The surface this nanobody covered on the SF4 helicase domain of the phage T7 DNA helicase/primase was mostly helical, with hydrophobic side chains lying among acidic ones. All structures and binding effects described here came from computation, and it would take experiments to confirm them.

Target sequence: SEESVGLLFSGCTGINDKTLGARGGEVIMVTSGSGMGKSTFVRQQALQWGTAMGKKVGLAMLEESVEETAEDLIGLHNRVRLRQSDSLKREIIENGKFDQWFDELFGNDTFHLYDSFAEAETDRLLAKLAYMRSGLGCDVIILDHISIVVSASGESDERKMIDNLMTKLKGFAKSTGVVLVVICHLKNPDKGKAHEEGRPVSITDLRGSGALRQLSDTIIALERNQQGDMPNLVLVRILKCRFTGDTGIAGYMEYNKETGWLEPSSYS

Starting nanobody: QLQLVESGGGLVQAGGSLRLSCTASGSSFSMGWFRQGPGKEREFVAVIRWSAKLTYYVDSVKGRFTISRDNAKNTLYLQMNSLKSEDTAVYYCAAGGYFSYNMKYWGKGTRVTVSS

The predicted pose of the binder on its target:
């Protein structure tokens, strides 16, 4: 196969048209306003990379427990919203299906979930990411999200801390050849619409840290108007792709509330 | 929210046997036993999933300890045979996690003392 074509994204083929996928050694940033589907998007990519493309996937989901991550992956795989119904989850456990579904995803070497107990320090996080790559053989690692690591270190030098973390993450990705997918939250601007109200995401929304813009090889932005006529519609925008130079609207996805999937949309 | 109550601890002679029980207030995918010896950190002993075919043990107890559960009674057991002085510990029942290192609910423990 062509060495320049990387891991392909699912849910919106326009991402692949503009980026040719994600390559080893690259840092792929996924960003949006709060509550815009970033975690949903990357979990879906992780599931498809693991189950459909045969990749070993490491997940460091720092805002949730490993149980929550496991439930979300199992639910996506089986098209069931497990985290939203304790009674359904209990029923599925008691009838033996949860045990079967758990083994299908986690009884092999495909998915490796990072236990995020009190990981406030950058070097400890990097050591665990290195173990996922070198010790466990992960082809791609997802980190959600870098603001948690920075916030745990305090607020006084946030820009310096973000710059330092991104420098180390890019160095890690480049030296090990791993595909590193990083989630970053956007803060709403002082003026105009919030990102939750449909504001387009621009690369200048990342101006709080030059390293976020400079060291990310590809930046994917998700845009959604939660209070608009189509609250489940998500626009995907490529803000940067170092490899191709191609940017702009990649397409649309529609969130399926019953399954949790982001599905291709014909909206235009 | 899940309550766990251990019983069955006590004093036993080295080489002897003891059976621990843990009654849970509801069902759980994964239940297990942990222990904390004098001056030591809490350590994993054994875990069993809802399906009794899926058990895992720490190496130091393999072949001597058997974990089991009665799902109808929400009761977890640990049969401890060929006990050694290093098995002396407070034994804790745990549940609510899918992985042994991230259990959500814990009992208050039951003390096991193995005398030589």
């Amino acid at each position: 196969s062509e060495e320049s074509v990387g891991l392909l994204f699912s849910g919106c083929t326009g991402i692949n048209d503009k980026t040719l996928g994600a390559r080893g050694g690259e840092v792929i940033m996924v960003t949006s306003g709060s509550g815009m589907g970033k975690s949903t998007f990357v979990r879906q990519q992780a599931l498809q990379w693991g189950t459909a493309m045969g990749k070993k996937v490491g997940l460091a989901m720092l805002e949730e427990s490993v149980e929550e991550t496991a439930e979300d992956l199992i639910g996506l795989h089986n098209r069931v919203r497990l985290r939203q119904s304790d009674s359904l989850k209990r029923e599925i456990i008691e009838n033996g299906k949860f045990d079967q579904w758990f083994d299908e995803l986690f009884g092999n070497d495909t998915f490796h979930l990072y236990d995020s107990f009190a990981e406030a320090e950058t070097d400890r996080l990097l050591a665990k990411l290195a173990y996922m790559r070198s010790g466990l053989g992960c082809d791609v690692i997802i980190l959600d999200h870098i603001s948690i690591v920075v916030s745990a270190s305090g607020e006084s030098d946030e820009r310096k801390m973000i710059d330092n973390l991104m420098t180390k993450l890019k160095g890690f990705a480049k030296s090990t050849g791993v595909v590193l997918v990083v989630i970053c939250h956007l803060k709403n601007p002082d003026k105009g619409k919030a990102h939750e109200e449909g504001r387009p995401v621009s690369i200048t929304d990342l101006r709080g840290s030059g390293a976020l813009r400079q060291l990310s090889d590809t930046i994917i932005a998700l845009e959604r108007n939660q209070q608009g006529d189509m609250p489940n519609l998500v626009l995907v925008r490529i803000l940067k792709c170092r490899f191709t130079g191609d940017t702009g609207i990649a397409g649309y996805m529609e969130y399926n509330k019953e399954t949790g999937w982001l599905e291709p949309s014909s909206y235009s | 929210q899940l309550q766990l109550v251990e019983s069955g601890g006590g004093l036993v002679q080295a080489g002897g046997s003891l059976r621990l029980s843990c009654t849970a207030s509801g069902s759980s995918f994964s239940m297990g036993w942990f222990r904390q010896g004098p001056g030591k950190e809490r350590e994993f002993v054994a875990v069993i999933r809802w399906s009794a075919k899926l058990t895992y043990y720490v190496d130091s107890v393999k072949g001597r300890f058997t974990i089991s559960r009665d799902n109808a009674k929400n009761t977890l057991y640990l049969q401890m045979n060929s006990l050694k002085s290093e098995d002396t510990a407070v034994y804790y029942c745990a549940a609510g996690g899918y992985f042994s290192y991230n259990m959500k609910y814990w009992g208050k423990g039951t003390r096991v003392t193995v005398s030589s």

Numbering runs sequentially along each chain, without an antibody scheme. In the starting model, the binder's CDR1 and CDR2 loops met the target between I93 and D103, while CDR3 reached target V66, E67, E71, F98, F102 and L113.

## Candidate 1: L54→I

With L54→I in CDR2, the modelled interaction got stronger, and the substitution was kept. Leucine had only grazed target D103, and isoleucine grazed both D99 and D103. Such marginal contacts did not explain the gain.

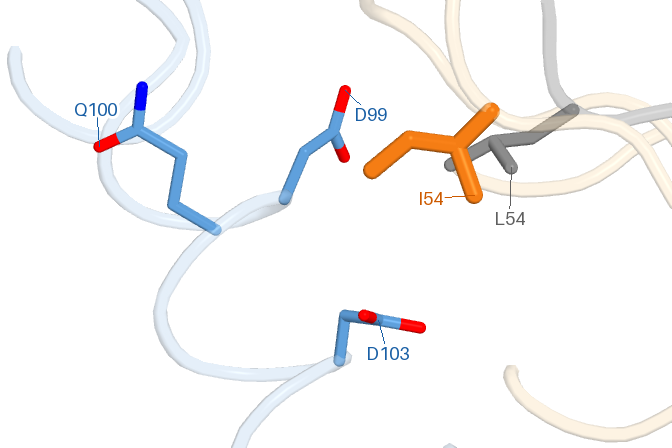
Binder L54→I near target D99, Q100 and D103, with the old side chain in gray, the new one in orange and target residues in blue. Only one of the repeated predictions is pictured each time, with dashes for its possible hydrogen bonds; only those that persist from model to model count as bonds in the text.

## Candidate 2: N102→S

The predicted effect of N102→S in CDR3 was positive, so it was carried forward. Serine preserved the hydrogen bond to target E67, and neighbouring binder Y101 now rested against target V66. The smaller polar side chain may have let the loop settle closer.

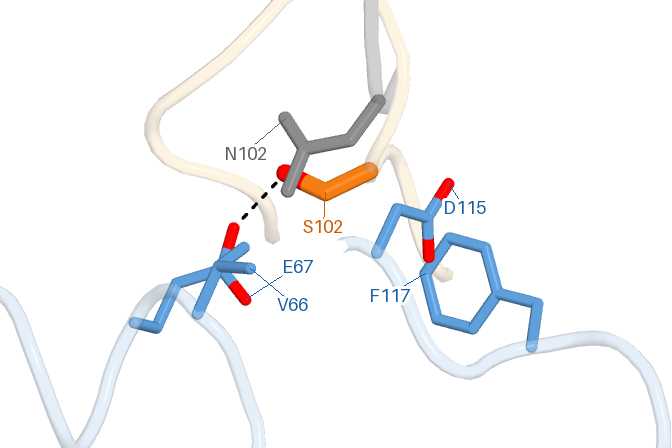
Binder N102→S beside target V66, E67, D115 and F117.

## Candidate 3: S102→I

S102→I made the modelled interaction far weaker than in the best design so far, and serine stayed. The nanobody could no longer be placed reliably. Isoleucine has no hydroxyl to bond with target E67, and its branched hydrocarbon probably suited that charged neighbour poorly.

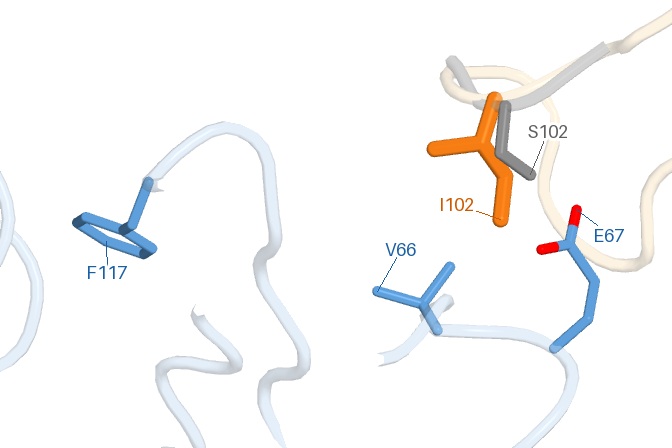
Binder S102→I with target V66, E67 and F117.

## Candidate 4: F29→Y and Y101→R

Together, F29→Y in CDR1 and Y101→R in CDR3 had a strongly negative predicted effect, and both were dropped. Binder F29 had lain against target I93, F98, D99 and F102, and binder Y101 against target V66 and D115. Added polarity could have disturbed either patch, but no dependable complex emerged and neither substitution was tried alone.

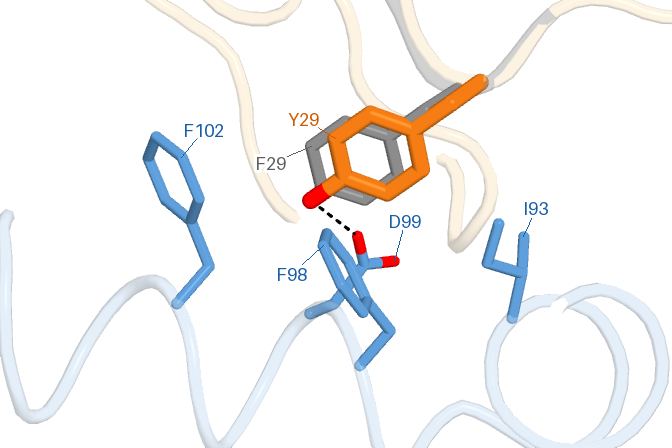
Binder F29→Y among target I93, F98, D99 and F102.

## Candidate 5: F29→L

F29→L weakened the modelled interaction and was set aside. Leucine still reached target I93 and F98 but lost D99 and F102. It remained hydrophobic, yet apparently could not span the patch as the flat aromatic ring had.

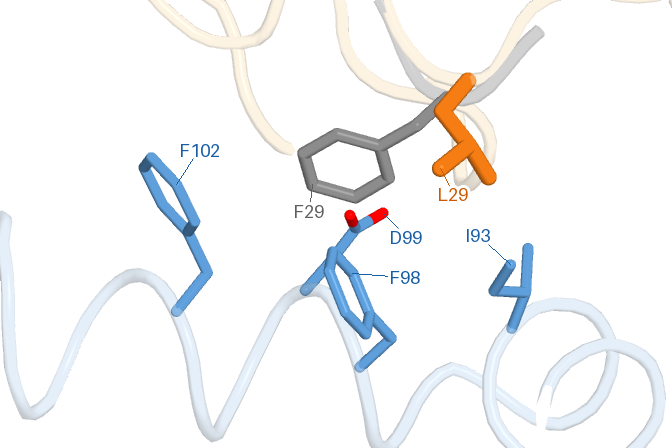
Binder F29→L facing target I93, F98, D99 and F102.

## Candidate 6: R49→W

For R49→W in CDR2, the predicted effect was sharply negative, so arginine remained. It had formed salt bridges with target D99 and D103 while leaning on F102. Tryptophan offered bulk without positive charge, which may explain why no convincing binding arrangement was found.

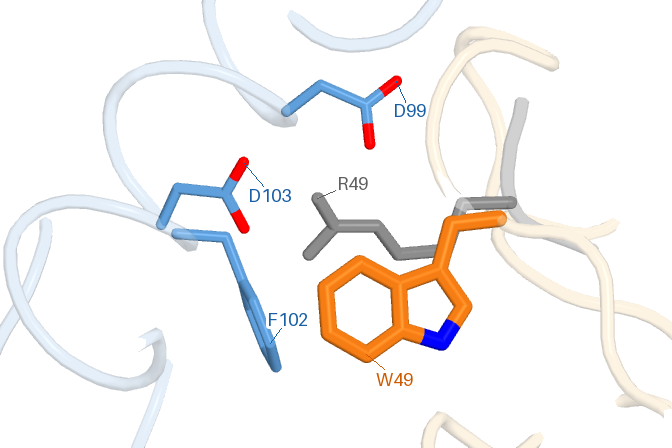
Binder R49→W, laid onto the earlier design's pose, with target D99, F102 and D103.

## Candidate 7: S100→I

S100→I in CDR3 strengthened the modelled interaction and joined the best design so far. Neither side chain touched the target consistently, so the contacts gave no explanation. An influence on loop shape was one possibility.

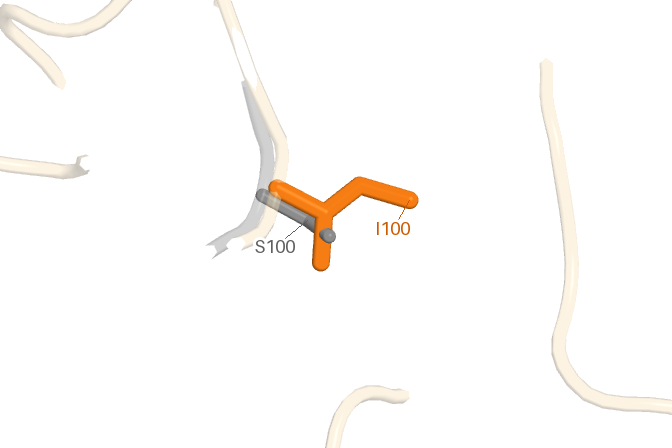
Binder S100→I, with no target residue close enough to be drawn.

## Candidate 8: Y98→L

The modelled interaction got weaker with Y98→L in CDR3, which was not kept. Tyrosine had contacted target E67, E71, F98 and F102, with hydrogen bonds to E71 and, through its backbone, to E67. Leucine retained most of this and added target A70, but lost E71 entirely.

Binder Y101 also lost its contact with target V66 and its hydrogen bond to the L113 backbone. New contacts from binder S27 to target E94, and from binder F99 and S102 to target E67, evidently did not compensate.

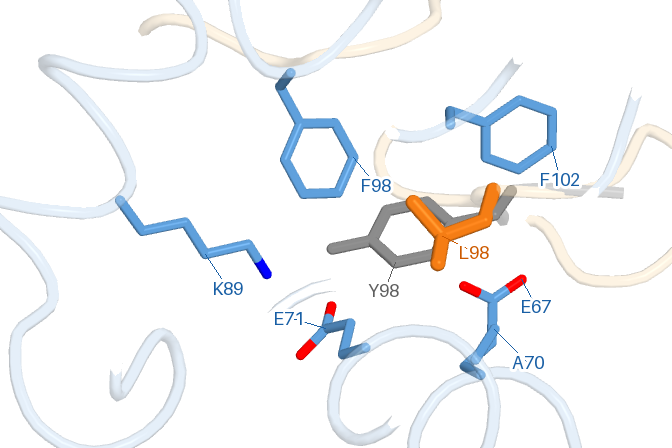
Binder Y98→L amid target E67, A70, E71, K89, F98 and F102.

## Candidate 9: Y98→N

Y98→N had a large negative predicted effect and was discarded. The nanobody's position on the target became uncertain. Asparagine can form hydrogen bonds, but it was probably too short to reach target E71 and too polar to replace the ring against target F98 and F102.

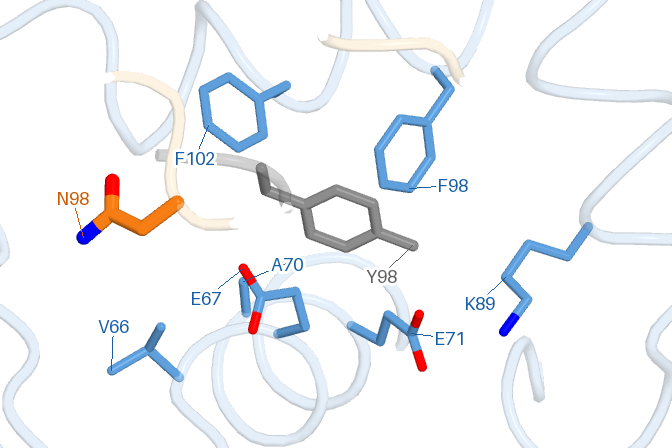
Binder Y98→N, superimposed on the earlier design's pose, near target E67, E71, F98 and F102.

## Candidate 10: W50→T

The predicted effect of W50→T in CDR2 was about neutral, and the best design so far kept tryptophan. Threonine gave up the packing against target I93 and E94. Target D99 also lost its contact with binder F29 and its hydrogen bond to the backbone of binder S51, suggesting that these interactions contributed little overall.

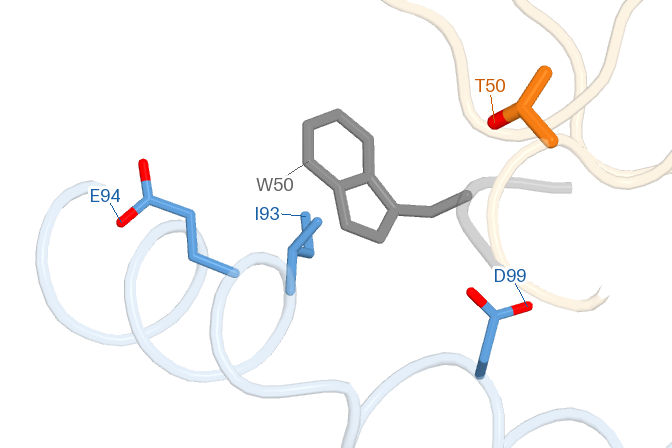
Binder W50→T alongside target I93, E94 and D99.

## Candidate 11: F99→M

After F99→M in CDR3, the modelled interaction was much weaker, and phenylalanine was retained. Its ring had nestled among target V66, A70, F102, F106 and L113. Methionine gave no trustworthy placement, perhaps because a slender, flexible chain filled this hydrophobic pocket less well.

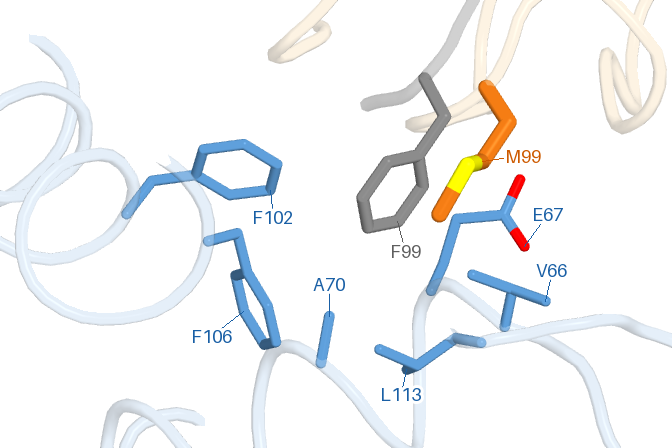
Binder F99→M surrounded by target V66, E67, A70, F102, F106 and L113.

## Candidate 12: Y98→F

Y98→F had a negative predicted effect, so tyrosine stayed. The ring still touched the same four target residues, but removing the hydroxyl eliminated the hydrogen bond to target E71, and the backbone bond to E67 disappeared too. Binder Y101 again lost its hold on target V66 and L113. Together with the leucine result, this suggested that the hydroxyl helped position the loop.

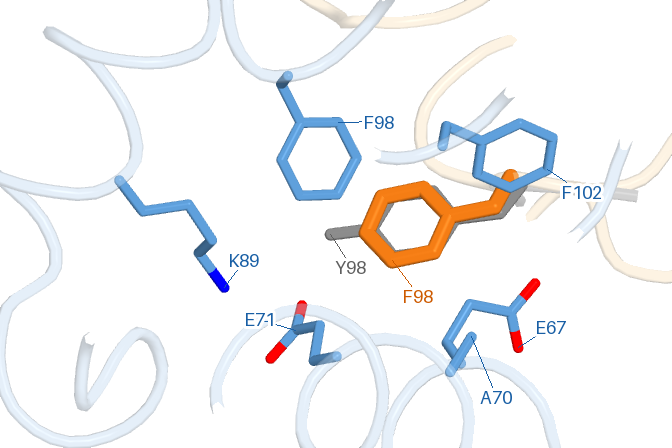
Binder Y98→F against target E67, A70, E71, K89, F98 and F102.

## Candidate 13: S51→N and F99→I

Pairing S51→N in CDR2 with F99→I greatly weakened the modelled interaction, and neither was adopted. Binder S51 had touched target D99 and bonded to it through its backbone, while binder F99 had occupied the hydrophobic pocket. The variant had no reliable binding geometry. Losing the ring was a plausible cause, given candidate 11, but the two effects could not be separated.

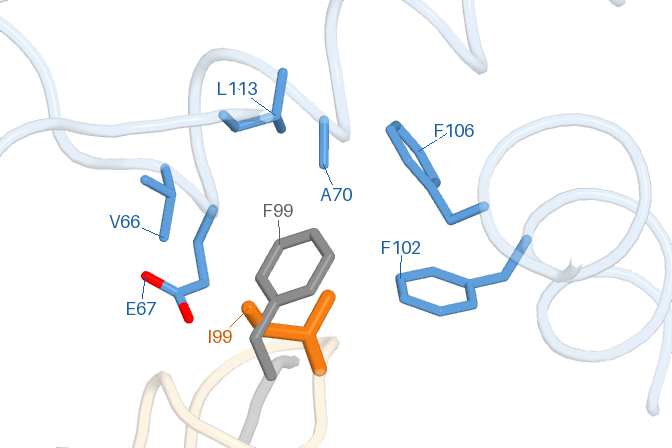
Binder F99→I, overlaid on the earlier design's pose, with target V66, A70, F102, F106 and L113.

## Candidate 14: R49→N

R49→N left the modelled interaction far weaker and was rejected. Short, neutral asparagine could not reproduce the salt bridges to target D99 and D103, and the complex became poorly defined. Polarity alone seemed insufficient here.

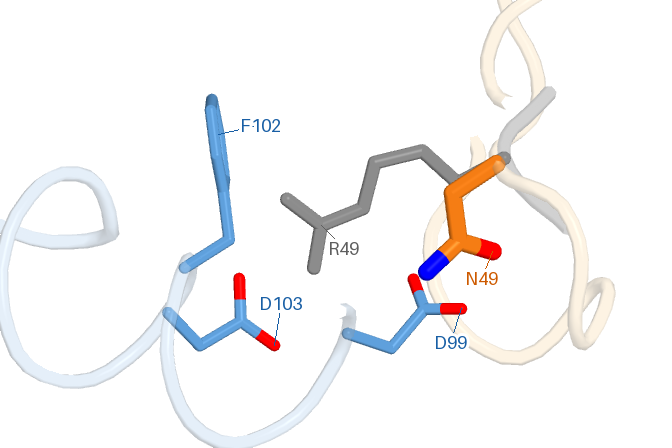
Binder R49→N, placed on the earlier design's pose, beside target D99, F102 and D103.

## Candidate 15: K53→G and Y56→K

The combination of K53→G in CDR2 and Y56→K just beyond it had a positive predicted effect, and both were carried forward. Neither position made a persistent target contact before or after. Binder F29 lost its contact with target D99, and binder W50 came away from target I93 and E94. These losses did not account for the gain, and neither substitution could be credited alone.

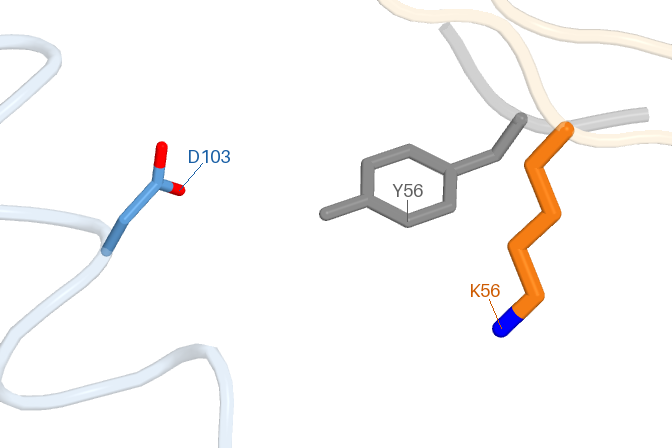
Binder Y56→K with target D103.

## Candidate 16: R49→Y and A52→N

With R49→Y and A52→N in CDR2, the modelled interaction became much weaker, and the pair was dropped. Arginine had paired with target D99 and D103, whereas alanine had only brushed D99. No clear docking arrangement remained. The lost charge fitted the other results at position 49, although A52→N may have contributed.

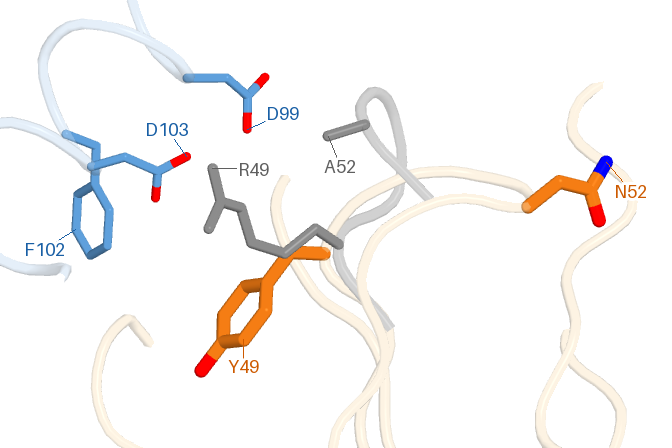
Binder R49→Y and A52→N, laid onto the earlier design's pose, near target D99, F102 and D103.

## Candidate 17: R49→G

The predicted effect of R49→G was strongly negative, leaving the best design so far unchanged. Glycine removed the side chain that had bridged target D99 and D103, and the nanobody had no dependable placement. Since large and small neutral replacements fared similarly, the missing salt bridges were the likeliest shared cause.

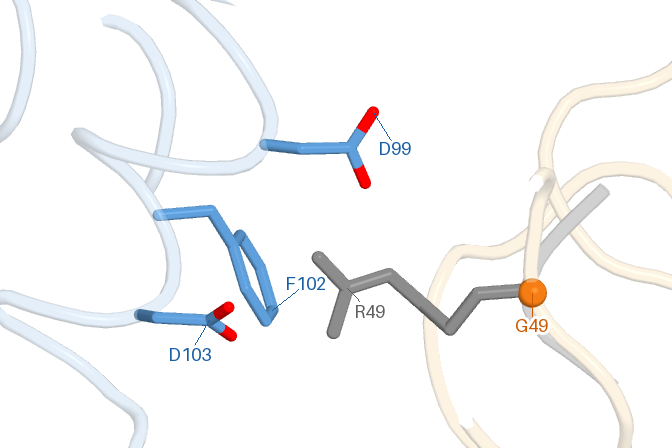
Binder R49→G, superimposed on the earlier design's pose, with target D99, F102 and D103.

## The best design and what the predictions favored

Candidate 15 was the best overall, carrying K53→G, L54→I, Y56→K, S100→I and N102→S. Its modelled interaction was far stronger than that of the starting nanobody, and its interface was predicted with moderate confidence.

Final nanobody: QLQLVESGGGLVQAGGSLRLSCTASGSSFSMGWFRQGPGKEREFVAVIRWSAGITKYVDSVKGRFTISRDNAKNTLYLQMNSLKSEDTAVYYCAAGGYFIYSMKYWGKGTRVTVSS

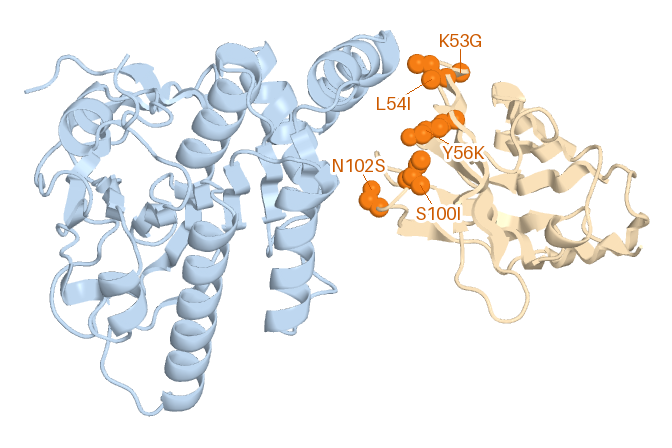
The final complex, with the target in pale blue, the binder in pale orange and side chains that differ from the start as orange spheres.

The predictions favored aromatic rings on the target's hydrophobic surface: binder F29 against target F98 and F102, and binder F99 in the pocket of target V66, A70, F102, F106 and L113. Binder Y101 added contacts with target V66 and L113, though it was never varied alone.

For the surrounding acids, they favored arginine at binder position 49 to pair with target D99 and D103, tyrosine at 98 to combine packing with a hydrogen bond to target E71, and a small polar serine at 102 for target E67. Binder W50 appeared dispensable, and several gains arose at positions with little or no direct contact. The changes to avoid, by these predictions, were neutralizing binder position 49, replacing the rings at 29, 98 or 99, removing the hydroxyl at 98, and putting a branched hydrophobic residue at 102.